Client: The target is a DUF7079 domain-containing protein from Xanthomonas: MNDGDLAARREVWAALSELYLDDDVAARHAHITAVLAASPYAAETLRRMLLHDVHPRLAPNLLSVAGVWQGFDHAWLSAAILRGEGVQRWSAWRTRAYPREQWRLLLPRLLALRAQG

The starting minibinder is: MYDFPERDYTLGEALDKLEDVADGRDVVEEALEQGRTLTPDELRYVRVMVEEAAFVVRRYLEQQAAAQ

A model of the two together, with the target as the first chain:
Amino acid sequence: MNDGDLAARREVWAALSELYLDDDVAARHAHITAVLAASPYAAETLRRMLLHDVHPRLAPNLLSVAGVWQGFDHAWLSAAILRGEGVQRWSAWRTRAYPREQWRLLLPRLLALRAQG
Amino acid sequence: MYDFPERDYTLGEALDKLEDVADGRDVVEEALEQGRTLTPDELRYVRVMVEEAAFVVRRYLEQQAAAQ
């Protein structure tokens, strides 16, 4: 993986992580979709980044009552993904519907933005 | 030709890929409900969901058979 590809992946991972914040995630969809659309990855690759890179590591925040998490450590997230570490399998399984529902909302906007460009 | 990682997969990963097929089905169902055909991007999305699931599930089952 070259430096340009790593930088692009880090931007995508950071954008997708916003789906896991304890605030109004729906208000973030336009920004998230814009970042995804500008990325060099096909929609199916972006889906895999959400479901298999980001969700398994951030799923616990969906189950936590501690809603003080105001932003995820992007350096930590990126390093964990690259090393294959930090997967929380029980939380990820319990909350697996969430990223799929979010993706269903994001995908049409993503495809529409790419068609305009 | 889509390129999927040649590695061992877990049961959880195989089950995830089967759920991915449902996402591909939803794309088709939306288009049918709207009375339209799939765009090239939608067709590729559906195809990849099916092909990846077939690859991952087959590889998982081969791993289990070899472990017995």
């Amino acid at each position: 993986m070259n430096d340009g590809d790593l930088a692009a992946r880090r931007e995508v991972w950071a954008a997708l992580s916003e789906l896991y914040l304890d605030d109004d995630v729906a208000a973030r969809h336009a920004h998230i979709t814009a970042v995804l659309a500008a990325s060099p990855y096909a929609a199916e690759t972006l889906r895999r980044m959400l479901l298999h890179d980001v969700h398994p590591r951030l799923a616990p925040n969906l189950l936590s009552v501690a809603g003080v998490w105001q932003g995820f450590d992007h350096a930590w997230l990126s390093a964990a993904i690259l090393r294959g570490e930090g997967v929380q399998r029980w939380s990820a399984w319990r909350t697996r519907a969430y990223p799929r529902e979010q993706w269903r909302l994001l995908l049409p906007r993503l495809l529409a933005l790419r068609a305009q460009g | 030709m889509y390129d999927f990682p040649e590695r061992d997969y877990t049961l959880g990963e195989a089950l995830d890929k089967l759920e991915d097929v449902a996402d591909g089905r939803d794309v088709v169902e939306e288009a049918l409900e709207q009375g339209r055909t799939l765009t090239p991007d939608e067709l590729r999305y559906v195809r990849v969901m099916v092909e990846e699931a077939a690859f991952v599930v087959r590889r998982y089952l081969e791993q289990q058979a070899a472990a017995q």

What is the site like?

Consultant: It is largely helical and rich in arginine. Acidic residues on the binder's first helix face target R47, R100 and R104. The second helix lies against target A43, E44, R47, W103, L107 and L111, and forms a salt bridge with target R48. All structures and outcomes here are computed predictions, untested by experiment.

Client: The first trial is D26P, in helix 1, where the aspartate forms a salt bridge with target R104. What happens?

Consultant: Predicted binding is reduced, so the start remains the running best. No reliable pose emerges. Proline removes the charge and may also distort the helix.

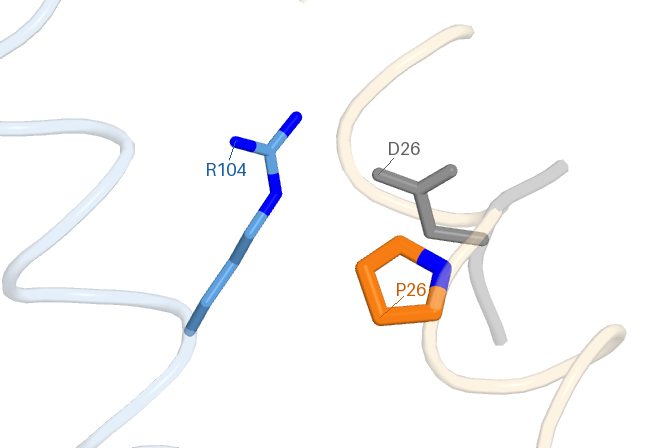
D26P overlaid on the earlier pose near target R104, with the old side chain gray, the new one orange and target residues blue. Dashes in these pictures mark polar contacts in a single prediction; a bond that most other predictions lack is treated as absent in the text.

Client: Binder D20, also in helix 1, pairs with target R47 and R100. How does D20R fare?

Consultant: It is a poorer predicted binder and is dropped. Its placement is uncertain, but an arginine facing two others probably meets repulsion.

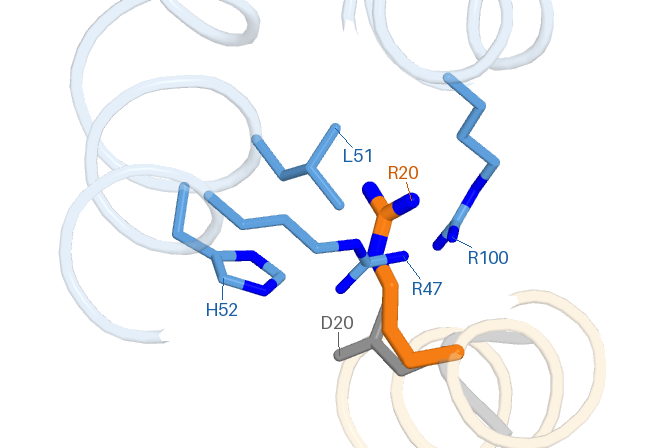
D20R on the earlier pose, with target R47, L51, H52 and R100.

Client: And D20N, at the same salt-bridging position?

Consultant: Predicted affinity rises, making this the running best. The asparagine hydrogen bonds to target R47, while binder M49 loses contact with target E44. Giving up two salt bridges is not an obvious gain; perhaps a neutral amide sheds its water more cheaply here.

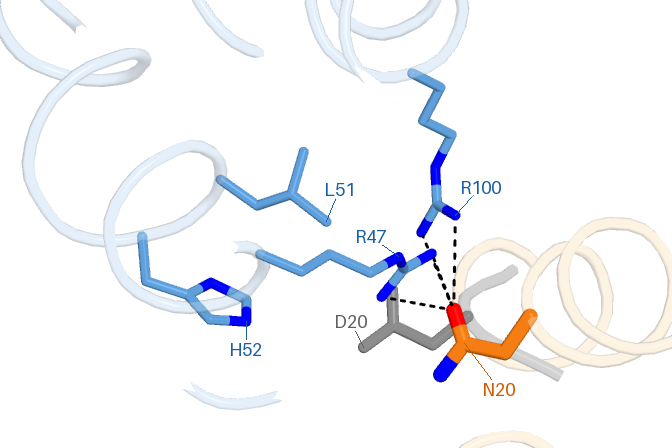
D20N among target R47, L51, H52 and R100.

Client: Binder F4 sits in a loop and only grazes target R48. What does F4D do?

Consultant: It is far inferior by the score and has no dependable pose, so F4 stays. Such a faint contact does not explain the loss.

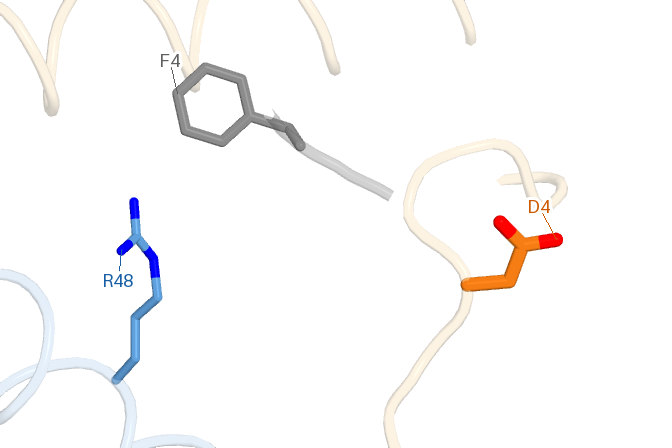
F4D on the earlier pose, beside target R48.

Client: What about Y45E? This helix 2 tyrosine rests against target A43, E44, R47 and L107 and hydrogen bonds to W103.

Consultant: Predicted affinity falls sharply, and the tyrosine is kept. The variant finds no convincing fit. Glutamate presumably cannot replace the ring's broad packing, and it brings negative charge near target E44.

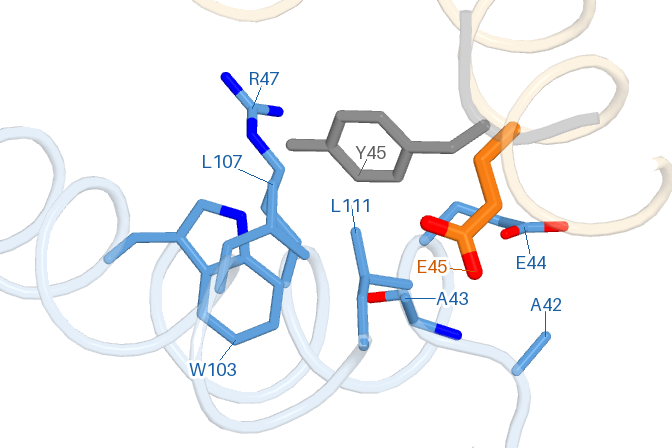
Y45E on the earlier pose, with target residues including E44, R47, W103 and L107.

Client: In the running best, binder D26 just brushes target R104. How does D26Q compare?

Consultant: It is inferior by the score and is set aside. Glutamine lies against target R104 and hydrogen bonds to its backbone, while binder N20 and V27 gain packing with target R47 and L107, respectively. These added contacts leave the decline unexplained, though both replacements of D26 remove a possibly useful charge.

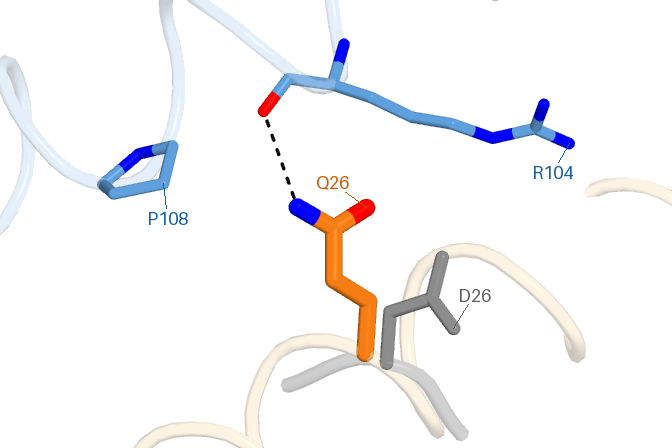
D26Q beside target R104 and P108.

Client: Binder D23, in helix 1, forms salt bridges with target R47 and R100. What follows from D23Y?

Consultant: Predicted binding is greatly reduced, so D23 stays. With no trustworthy pose, either lost charge or added bulk could be responsible.

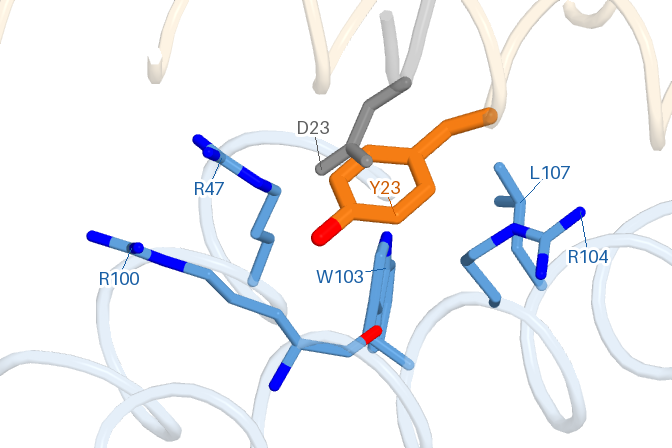
D23Y among target R47, R100, W103, R104 and L107.

Client: On helix 2, binder R44 leans on target E44 and pairs with its charge. What about R44Y?

Consultant: That is a much poorer predicted binder, and it is discarded. Its position on the target is unresolved, plausibly because tyrosine cannot supply the salt bridge.

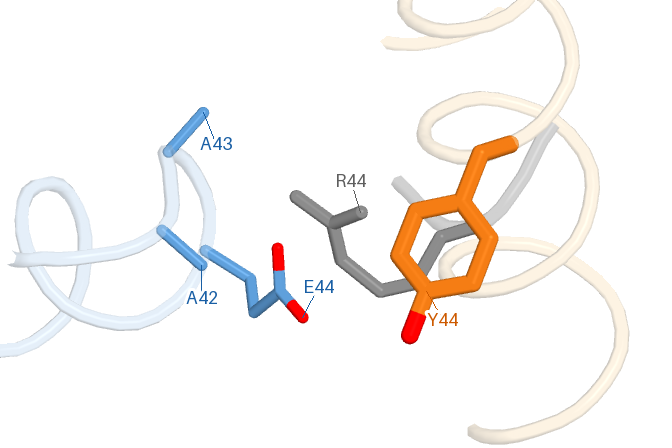
R44Y near target A42, A43 and E44.

Client: Binder A22, in helix 1, has no consistent target contact. And with A22S?

Consultant: Predicted binding is essentially unchanged, and the running best keeps alanine. Serine makes no lasting contact either, which probably explains the tie.

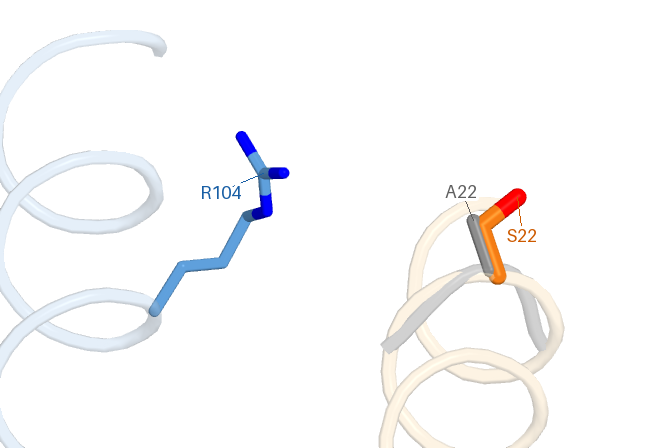
A22S shown with target R104.

Client: How does D23A fare, replacing the binder aspartate that pairs with target R47 and R100?

Consultant: Predicted affinity falls steeply, and the edit is dropped. No clear binding arrangement appears. Since small alanine and large tyrosine both fare badly, the missing carboxylate is a likelier cause than crowding.

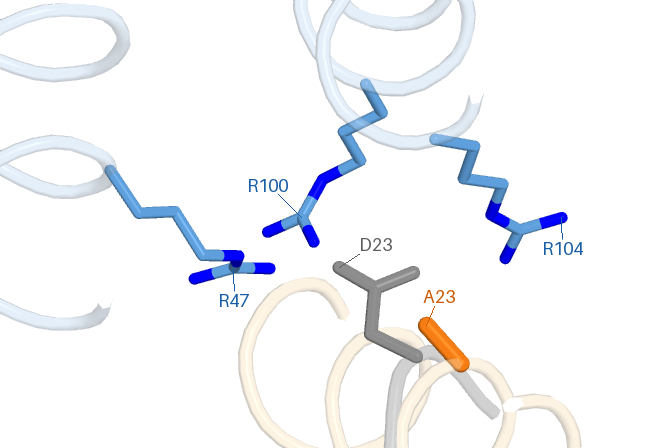
D23A on the earlier pose, with target R47, R100 and R104.

Client: Binder V48, in helix 2, sits against target E44. What does V48Q give?

Consultant: A design far inferior by the score, so valine stays. The variant cannot be placed reliably. This spot may suit a compact nonpolar group better than a long polar one.

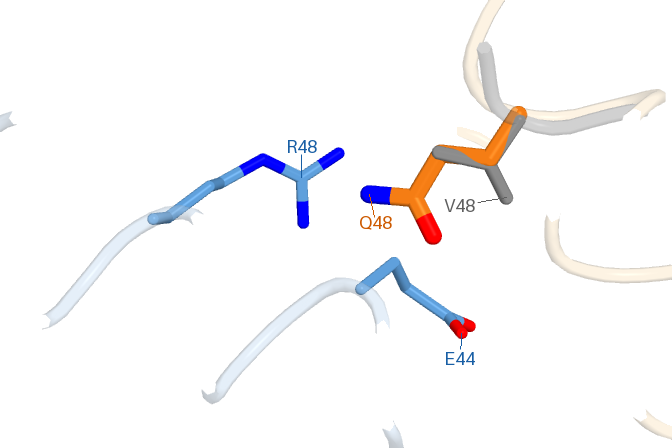
V48Q on the earlier pose, beside target E44 and R48.

Client: Its helix neighbor, binder M49, rests on target R47. What about M49S?

Consultant: Predicted binding is greatly improved, and the running best now carries D20N and M49S. Serine hydrogen bonds to target R47, while binder N20 trades its hydrogen bond to that arginine for packing. Binder D16 gains a hydrogen bond to target H52, and binder R44 reaches target A42. A small hydroxyl side chain probably gives target R47 both room and a polar partner.

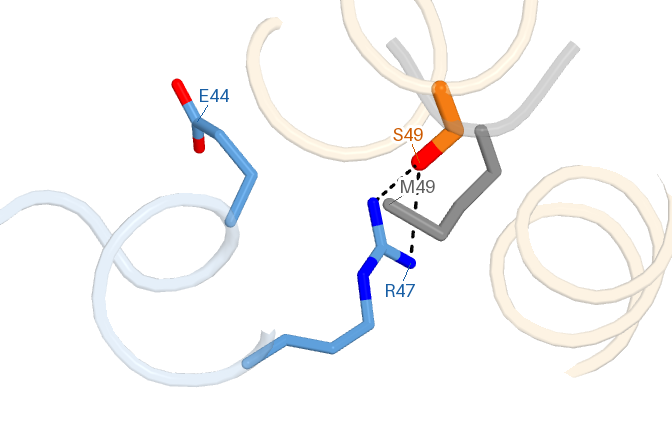
M49S beside target E44 and R47.

Client: Binder N20 now lies against target R47 and hydrogen bonds to target R100. What happens with N20D in this setting?

Consultant: It is a far poorer predicted binder, with no settled pose, so N20 stays. This agrees with the earlier comparison and suggests that the position prefers a neutral amide despite the nearby arginines.

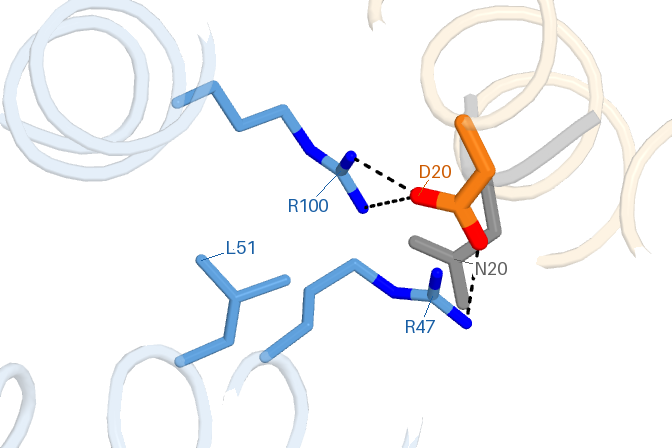
N20D among target R47, L51 and R100.

Client: Binder R44 touches target A42 and E44, with a salt bridge to the latter. How does R44K do?

Consultant: Predicted affinity falls a long way, and arginine is retained. The lysine variant has no credible pose. Positive charge alone seems insufficient; arginine's reach and flat, hydrogen-bonding tip may matter, and tyrosine cannot reproduce them either.

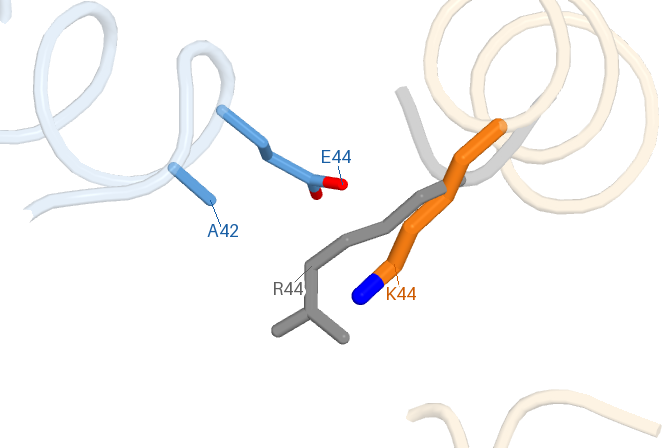
R44K near target A42 and E44.

Client: Binder D41, in helix 2, hardly reaches target L111 and R114. What does D41E do?

Consultant: It is far superior by the score and becomes the running best. Glutamate forms a salt bridge with target R114, packs against L111 and hydrogen bonds to the backbone of A43. Binder N20 regains its hydrogen bond to target R47, while binder R44 leaves target A42. The extra methylene probably carries the same charge within reach of its partners.

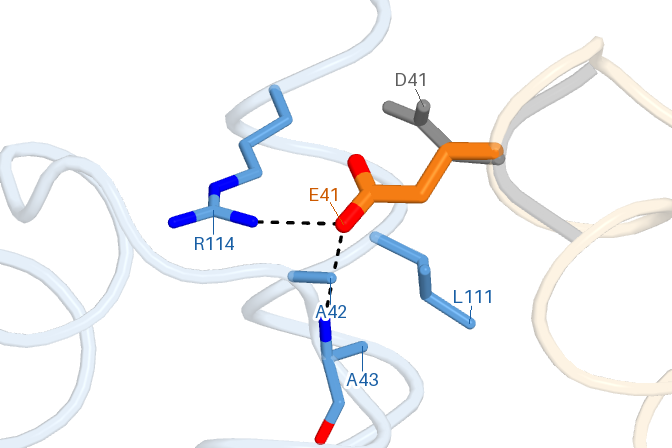
D41E among target A42, A43, L111 and R114.

Client: Binder N20 hydrogen bonds to target R47 and R100 and rests on the former. What about N20E?

Consultant: Predicted binding is much reduced, so asparagine stays. Glutamate and binder D16 both form salt bridges with target R47, but binder K17 comes close to that like charge. Binder D16 loses hydrogen bonds to target H52 and R100, and binder E41 loses its bond to target A43. The longer, charged side chain appears to upset the surrounding network.

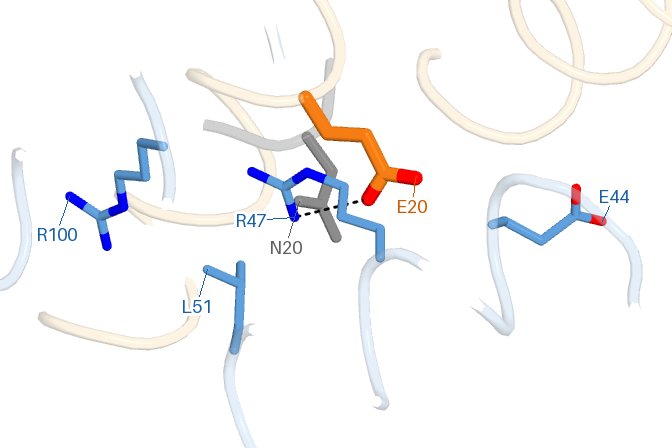
N20E among target E44, R47, L51 and R100.

Client: Which design is best overall?

Consultant: The one carrying D20N, D41E and M49S, a far better predicted binder than the start, with a confidently modelled interface: MYDFPERDYTLGEALDKLENVADGRDVVEEALEQGRTLTPEELRYVRVSVEEAAFVVRRYLEQQAAAQ

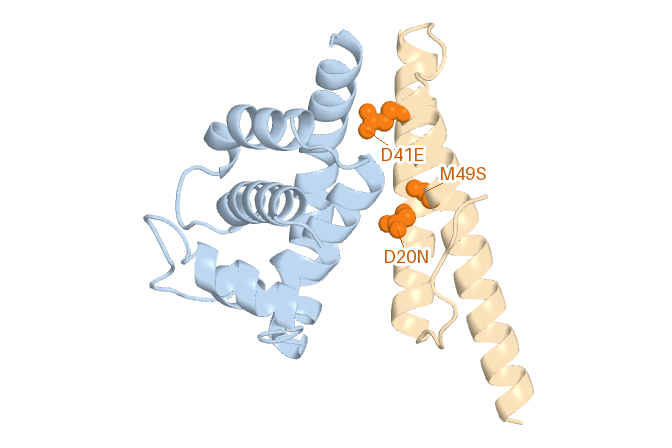
The whole final complex, with the target pale blue, the binder pale orange and side chains that differ from the start as orange spheres.

Client: What does this target want from a binder?

Consultant: The predictions favor a mix of polar partners around target R47: a carboxylate at binder position 23, a neutral amide at 20 and a small hydroxyl at 49. Binder D16 and E52 also pair with target R100 and R48, respectively, though no trial varies them.

On helix 2, they favor Y45 for broad aromatic packing, compact V48 and the guanidinium of R44 against target E44, and a glutamate at 41 long enough to reach target R114.

They argue against either charge at binder position 20, lysine or tyrosine at 44, proline or glutamine at 26, and aspartate in place of F4. On this arginine-rich surface, extra acids or extra contacts do not guarantee better predicted binding; each side chain's length and shape seem to matter as well as its charge.